Designing a minibinder against a Rahnella AbiEii/AbiGii toxin family nucleotidyl transferase

Target sequence: MGFALCGLKIPLSSVTETLLLRIQHICGAQGIHYFIAGATAREILLHHVYGRAIGRRTRDIDFAVFVQEWQLFDDLKQALTAAGANTIKGNAHRLVLEDIELDIIPFGGVAEANKIAWPPDREVVMAVDGFEEAFSHTILITMQSGEEIPFCSVPGLALEQPLAFVDEVRATFARLR

Starting binder: QTHEERMKELFKRIFRNEFKEQYGNGVSDEELDEAAEELFDKAVNGGLFTPEEAIELLIFAVQ

Computed backbone of the complex, before any changes:
């Protein structure tokens, strides 16, 4: 458990922290377990927790949601929309909230053979290899508010980031089609 | 031109050529290049991957 005590050496912007807290509150209200993943987790862990200098900052918040049915994912998207997020035409996994892209990757019961196929057409397939493993080893980072937010650990980032980029390329192809 | 700039242009060419091979010419070169540039910049300028790694992952993704 010892990772639950990690805090920030460099404060987050208030916009970023507010959005992370809103994601936590909305997921909690929906009964959905999640963790911060991808480039967001890498940036916050390396820079804000460990104090390393980084290059350009991402404008996305990447998070993975553990859902057993696609209806739960749809309910989450509806809750985010009710909170002010806007959907993006042709993109099932991204919304925009306060000019920040929320990039949401469902895993768990919706996956088959470590892949998800996006309803209704199931033409876009995304690999979610490593997400359940990352979920088993999340770390809690304490925000300036005092709330604890679950993050992918550093070993978990090495498993998921290449696959997430591959899936982003494929989703871009599907969107442009 | 820098190494990164050469790799970005290579990334864009692979992206564009593979898209056109799979889906034809219905999307302009400008739109394809803009999308490819956004992907490359997020990966490389965000510090996630080297230019070479981004190209390798693109090749894997589009095959």

All structures and binding outcomes here are computational predictions, and none has been measured.

Problem. With the starting binder as the template, what is your call on E21Q + F40W: keep, cut or indifferent?

Solution. Keep: predicted binding improves, and this design becomes the template. Binder E21 has no stable contact, whereas Q21 rests against target M126 and hydrogen-bonds to the A127 backbone. Neither side chain at binder position 40 holds a contact. The pose also shifts, bringing binder R13 and I14 against target D129, with R13 forming a salt bridge. The neutral amide plausibly helps, though the two changes are not separated.

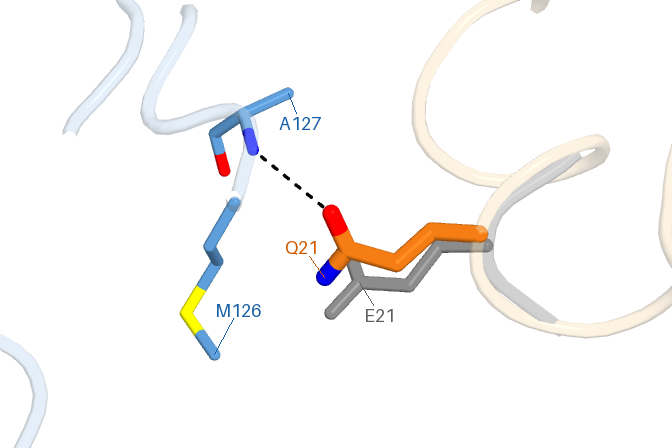
E21Q near target M126 and A127, with the old binder overlaid on the new pose, the old side chain gray, the new one orange and target residues blue. Here and below, any dashes link polar atoms that lie close in one sampled model; the text goes by what most predictions agree on, which may be fewer bonds.

Problem. Does Q21L + I59G leave predicted binding unchanged?

Solution. No, it goes down, and the template stays. Leucine cannot make the side-chain hydrogen bond that binder Q21 offers target A127. Glycine, which also tends to destabilize helices, gives up the contact of binder I59 with target G130. The pose moves, and binder R13 and I14 leave target D129.

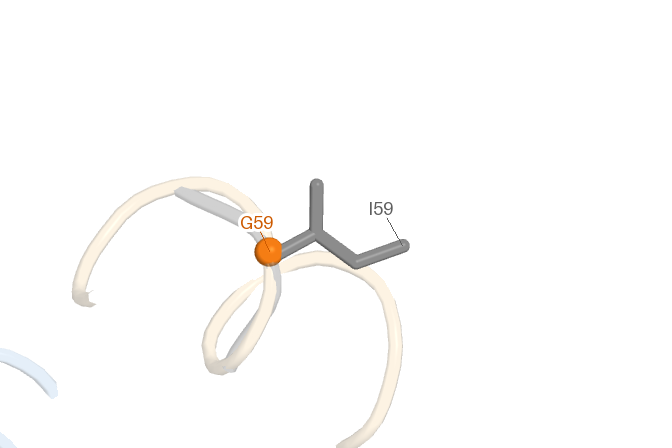
I59G, with the old binder overlaid on the new pose and no target residue near enough to draw.

Problem. Could N17V + A61V boost the binder's predicted affinity?

Solution. No, it falls sharply, and no reliable pose emerges. In the template, binder N17 hydrogen-bonds to target D129, which a valine side chain cannot do. Binder A61, in helix 3, sits against target V166 and V169 while its backbone bonds to R42 and R170, so a branched side chain may crowd that site.

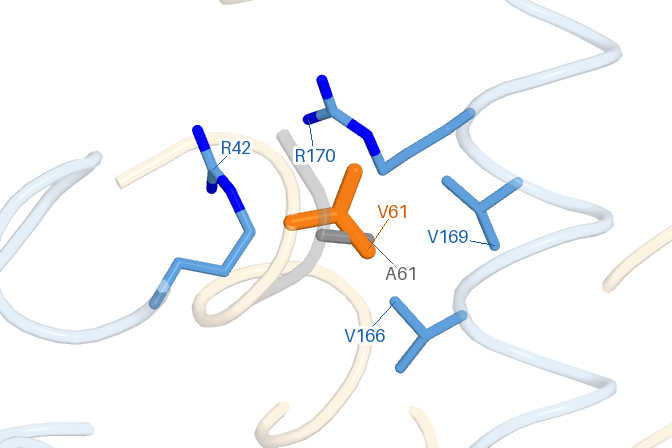
A61V overlaid on the template's pose, with target R42, V166, V169 and R170.

Problem. Would you keep H3E + R13E, cut it or be indifferent?

Solution. Cut: predicted binding worsens, and the binder's placement becomes uncertain. Binder H3 has no lasting contact to lose, but R13 forms a salt bridge with target D129. Turning that attraction into repulsion between two acids is the likelier cause.

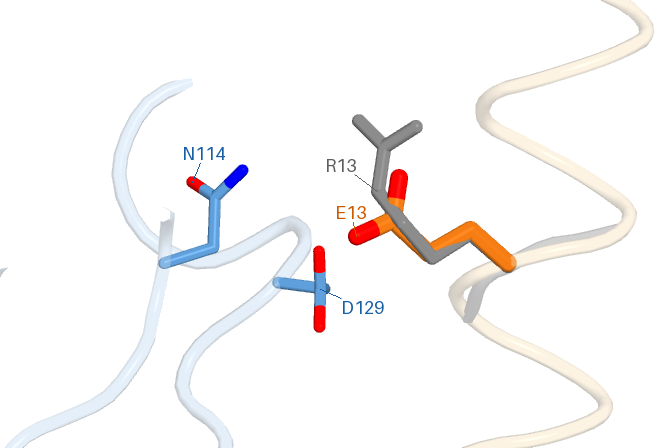
R13E overlaid on the template's pose, with target N114 and D129.

Problem. Is predicted binding the same after Y23Q + K42R + L57T?

Solution. No, it goes up, and this design is the new template. Binder Q23 gives up the tyrosine's contact with target F173 but hydrogen-bonds to R177. Binder R42 preserves the lysine's salt bridge to target E168. The smaller binder T57 still touches target V154 and F165, though no longer P162. Nearby, binder L48 gains target F165 and binder I55 gains target E133, while a few other contacts lapse. No single change can be credited.

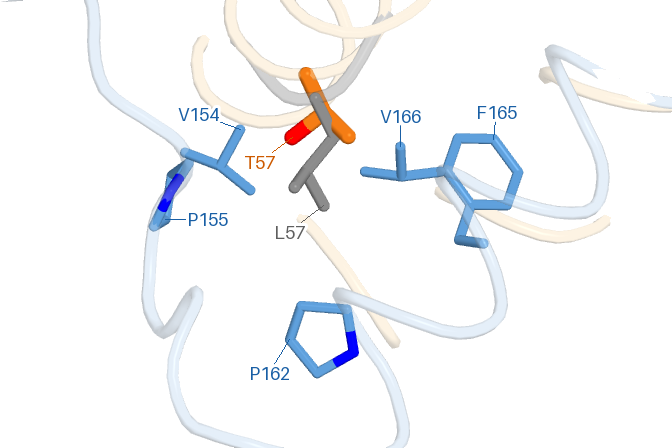
L57T with target V154, P155, P162, F165 and V166.

Problem. Might F15W + F49Y strengthen predicted binding?

Solution. No, it stays about level, so the template stands. Binder W15 covers target T172, F173 and L176 just as phenylalanine does. Binder Y49 keeps target P162 and F165 and adds a hydrogen bond to the Q161 backbone. Both sites seem to accept a larger aromatic side chain, with no net benefit from the pair.

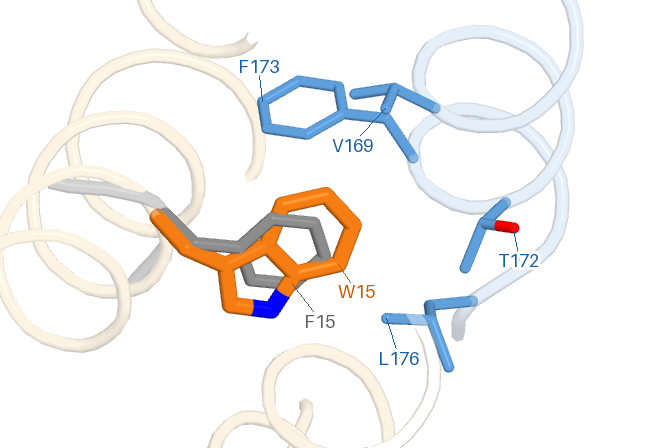
F15W with target V169, T172, F173 and L176.

Problem. What is your call on L48T + V62K + Q63S?

Solution. Cut: predicted binding is far worse, with no dependable pose. In the template, binder L48 lies against target Q161 and F165, binder V62 against target F173, and binder Q63 against target F131. Shorter polar residues and a charged lysine probably cover these aromatic rings poorly.

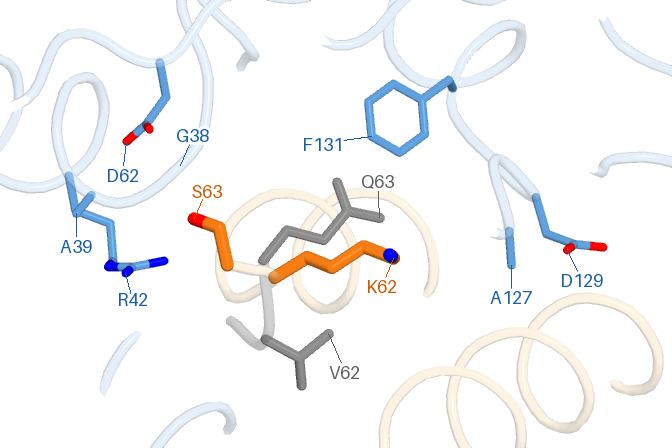
Q63S and V62K with target residues including G38, R42, D129 and F131.

Problem. Does Q21Y + A43D + A61L leave predicted affinity where it is?

Solution. No, it drops steeply, and the complex cannot be modelled with confidence. Binder Q21 only grazes target M126 in this template. The two alanines look more sensitive: aspartate at binder position 43 would press a charge against target F165, and leucine at 61 may overfill the space beside target V166 and V169.

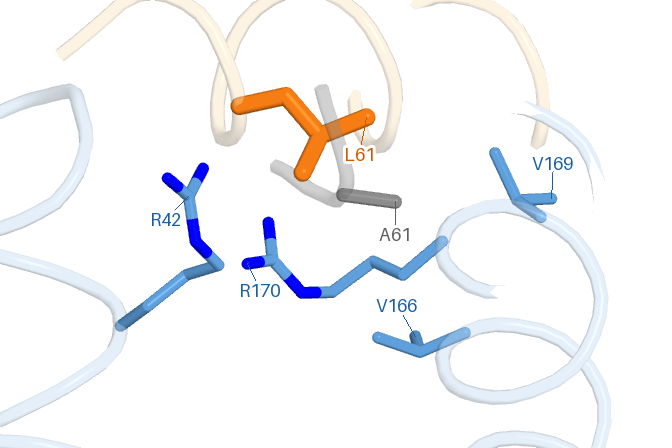
A61L overlaid on the template's pose, with target R42, V166, V169 and R170.

Problem. Could F15L + F60Q raise predicted affinity?

Solution. No, it is greatly reduced, and no convincing pose remains. Binder F60 nestles among target R42, L45, C152, V154, L157 and V166, a largely nonpolar pocket that glutamine would probably fill badly. Leucine at binder position 15 also offers less surface to target T172, F173 and L176.

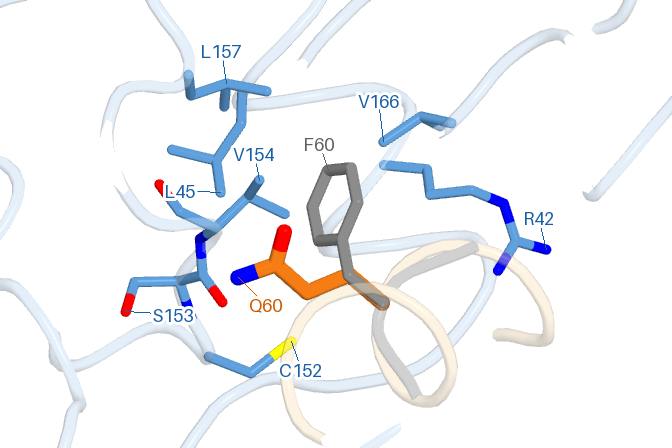
F60Q overlaid on the template's pose, with target residues including R42, L45, V154 and V166.

Problem. Keep, cut or indifferent: where does V27M + E56D belong?

Solution. Cut: predicted binding worsens. Binder M27 makes fuller contact with target L176 than valine does, and binder D56 retains the glutamate's hydrogen bond to target H137, so the local contacts do not explain the loss. Elsewhere, binder L48 loses target F165 and binder I55 loses target E133. Aspartate's weaker preference for helices might contribute.

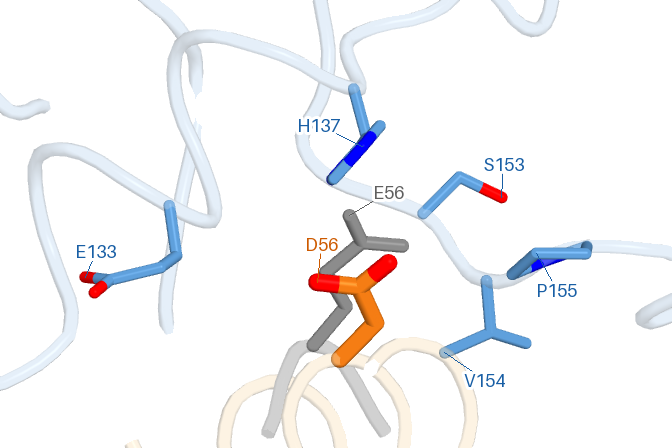
E56D with target residues including E133, H137 and P155.

Problem. Does predicted binding hold steady with F60H + A61E?

Solution. No, it falls a long way, leaving no trustworthy pose. Histidine keeps a ring at binder position 60 but brings polar nitrogens toward target L45, V154 and V166. Glutamate at binder position 61 could in principle pair with target R42 or R170, but it would add bulk and charge where alanine meets target V166 and V169.

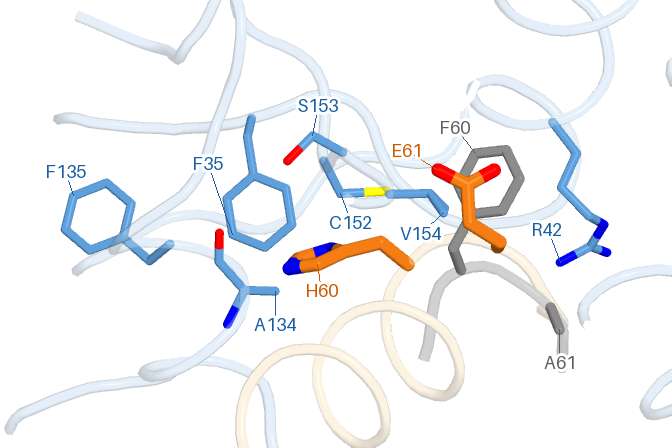
F60H and A61E overlaid on the template's pose, with target residues including R42, C152 and V154.

Problem. Could L39K + L58T + Q63L tighten predicted binding?

Solution. No, it weakens greatly, and the pose is unresolved. Binder L39, in helix 2, spans target F165, E168, V169 and T172. Lysine might reach E168, but would place a charge over an otherwise mostly nonpolar patch. Binder L58 only brushes target V169, while binder Q63 touches target F131, and their shares of the loss are unknown.

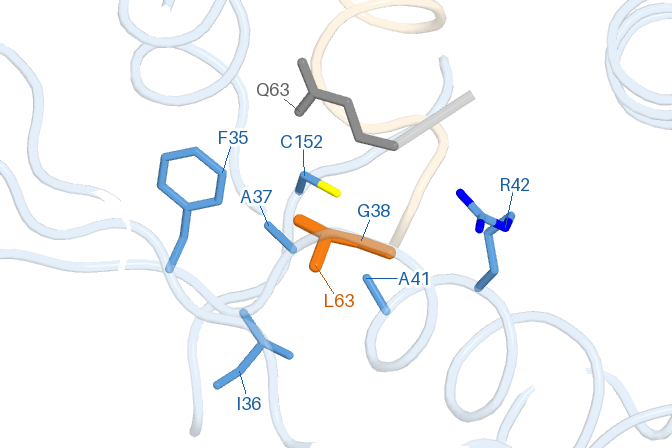
Q63L overlaid on the template's pose, with target residues including A37, G38 and R42.

Problem. How would you call L10A + I59S + F60Y?

Solution. Cut: predicted binding is much worse, without a credible pose. Shrinking binder L10 and I59 removes side-chain surface that meets target E133, G130 and A134. Tyrosine adds a hydroxyl to binder F60, perhaps more than its pocket can accommodate. Like glutamine and histidine, it makes that position more polar, though each comes with other changes.

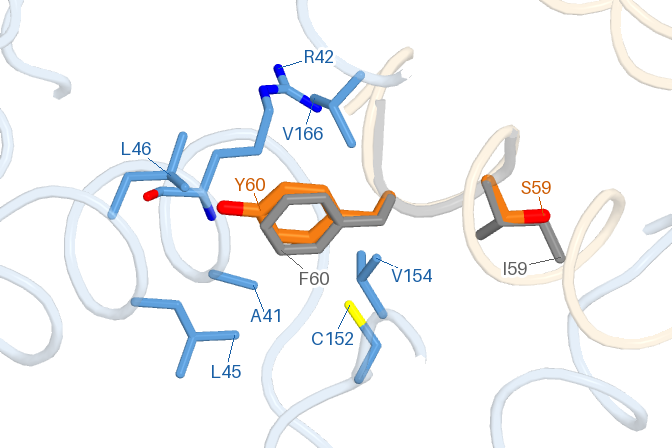
F60Y and I59S overlaid on the template's pose, with target residues including R42, L45, L46 and V154.

Problem. Is predicted affinity unaffected by E38R + Q63N?

Solution. No, it rises, and this design takes over as the template. Binder N63 keeps the backbone hydrogen bond to target R42 and trades contact with F131 for a hydrogen bond to the G38 backbone, which may suit the shorter amide. Binder position 38 has no stable contact before or after, although its charge reversal could act indirectly. Binder F19 also gains target R177, and binder E31 gains target L176.

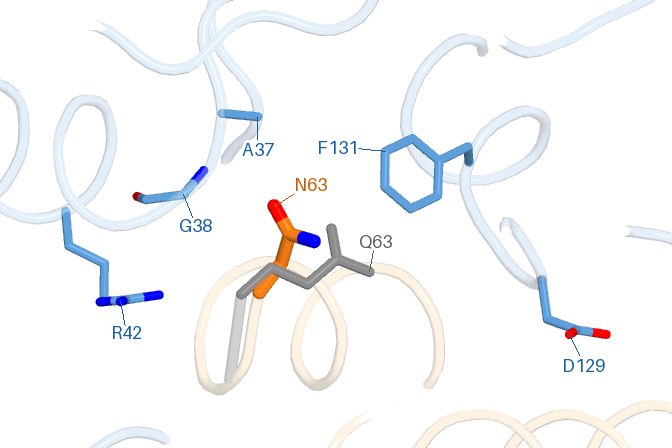
Q63N with target A37, G38, R42, D129 and F131.

Problem. Might Q23Y + E56V boost predicted binding?

Solution. Yes, it improves, and the template now carries both changes. Restoring binder Y23 recovers contact with target F173 alongside R177. Binder V56 gives up the hydrogen bond to target H137 but fits against E133, A134 and H137 together, and binder F60 now reaches target L46. Broader packing seems to outweigh the lost hydrogen bonds, including that from binder Q21 to target A127.

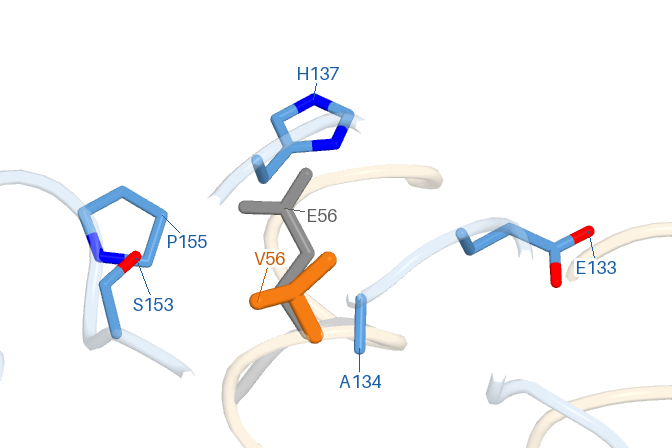
E56V with target E133, A134, H137, S153 and P155.

Problem. Should R13Y + V56A be kept, cut or met with indifference?

Solution. Cut: predicted binding worsens severely, and no pose is well supported. Tyrosine cannot replace the salt bridge from binder R13 to target D129. Alanine at binder position 56 is probably too small to span target E133, A134 and H137 as valine does.

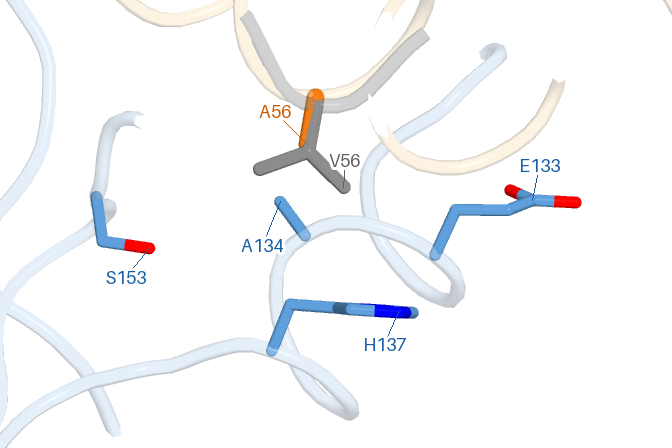
V56A overlaid on the template's pose, with target E133, A134, H137 and S153.

Problem. Does R13E + R42K leave predicted binding unchanged?

Solution. No, it goes far down, with no reliable placement. Lysine at binder position 42 pairs with target E168 in earlier templates, so suspicion falls mainly on binder E13, which would again set a negative charge opposite target D129.

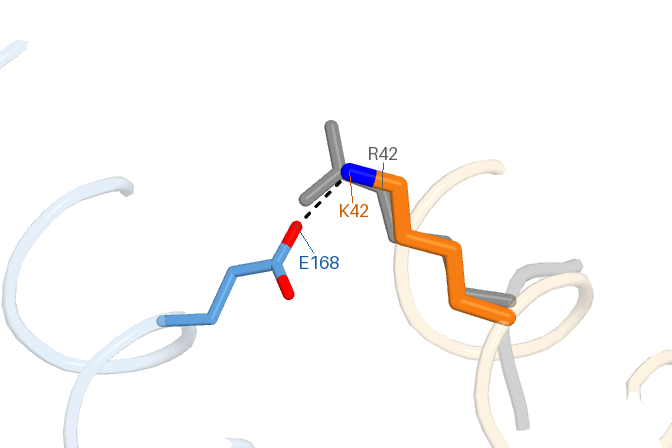
R42K with target E168.

Problem. Could E31I + A35L + E53F increase predicted affinity?

Solution. No, it declines, and the template is retained. Binder L35 makes fuller contact with target T172 and L176 than alanine does, and binder F53 adds target H137 to the glutamate's contact with P155. However, binder I31 only skims target L176, and binder V27 loses it. The added bulk may simply displace existing contacts, but the cause is unclear.

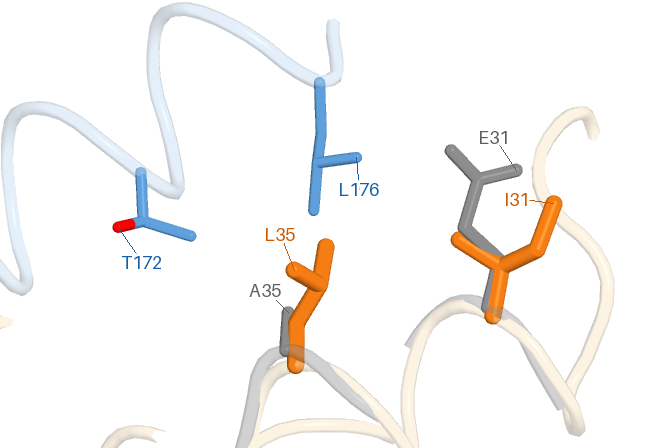
A35L and E31I with target T172 and L176.

Problem. What is your call on L32F + L39F + I59L?

Solution. Cut: predicted binding worsens. Binder F32 gains firmer contact with target L176, binder F39 keeps the leucine's partners, and binder L59 adds target F131 to G130. Yet packing loosens between binder R13, F15 and R42 and target D129, T172 and E168, respectively. The larger rings may be nudging their neighbours away.

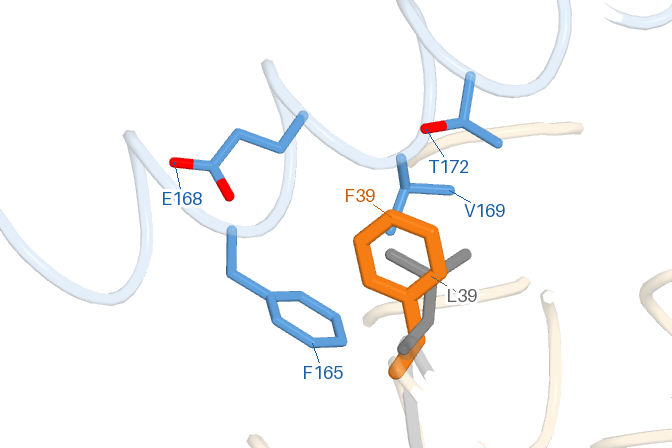
L39F with target F165, E168, V169 and T172.

The best design overall is the template produced by Q23Y + E56V. It differs from the start by E21Q + E38R + F40W + K42R + E56V + L57T + Q63N, and it is predicted to bind far better, with a confidently modelled interface.

Final binder: QTHEERMKELFKRIFRNEFKQQYGNGVSDEELDEAAERLWDRAVNGGLFTPEEAIVTLIFAVN

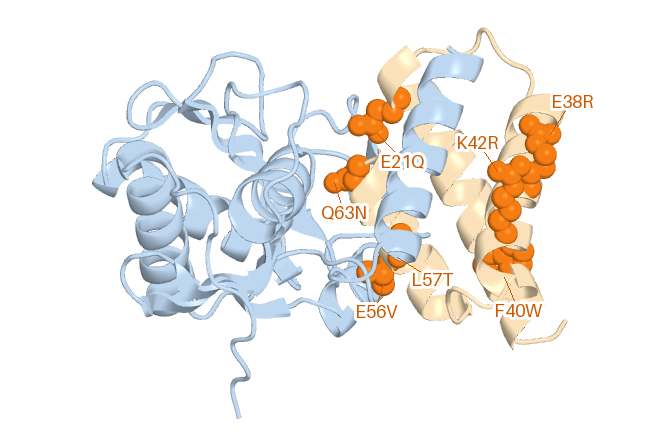
The final complex, with the target pale blue, the binder pale orange and side chains that differ from the start as orange spheres.

The predictions favor a binder that covers the target's helical face from F165 to R177 with nonpolar side chains. That means aromatics at binder positions 15, 19, 23 and 49, leucines at 39 and 48, alanine at 43 and valine at 62. In binder helix 3, they favor F60 in the pocket lined by target R42, L45, L46, C152, V154 and V166, a small A61 beside it, I59 against target G130, and V56 against target E133, A134 and H137.

Around this core, they favor positive charges at binder positions 13 and 42, facing target D129 and E168, and amides at binder positions 17 and 63, near target D129 and G38.

They disfavor an acid at binder position 13, polar replacements at 60, anything larger than alanine at 61, and charges against the nonpolar patches. Extra bulk near target L176 brings no predicted gain. Because every design combines changes, these preferences are inferences, best supported where several designs agree, as at binder positions 13, 60 and 61.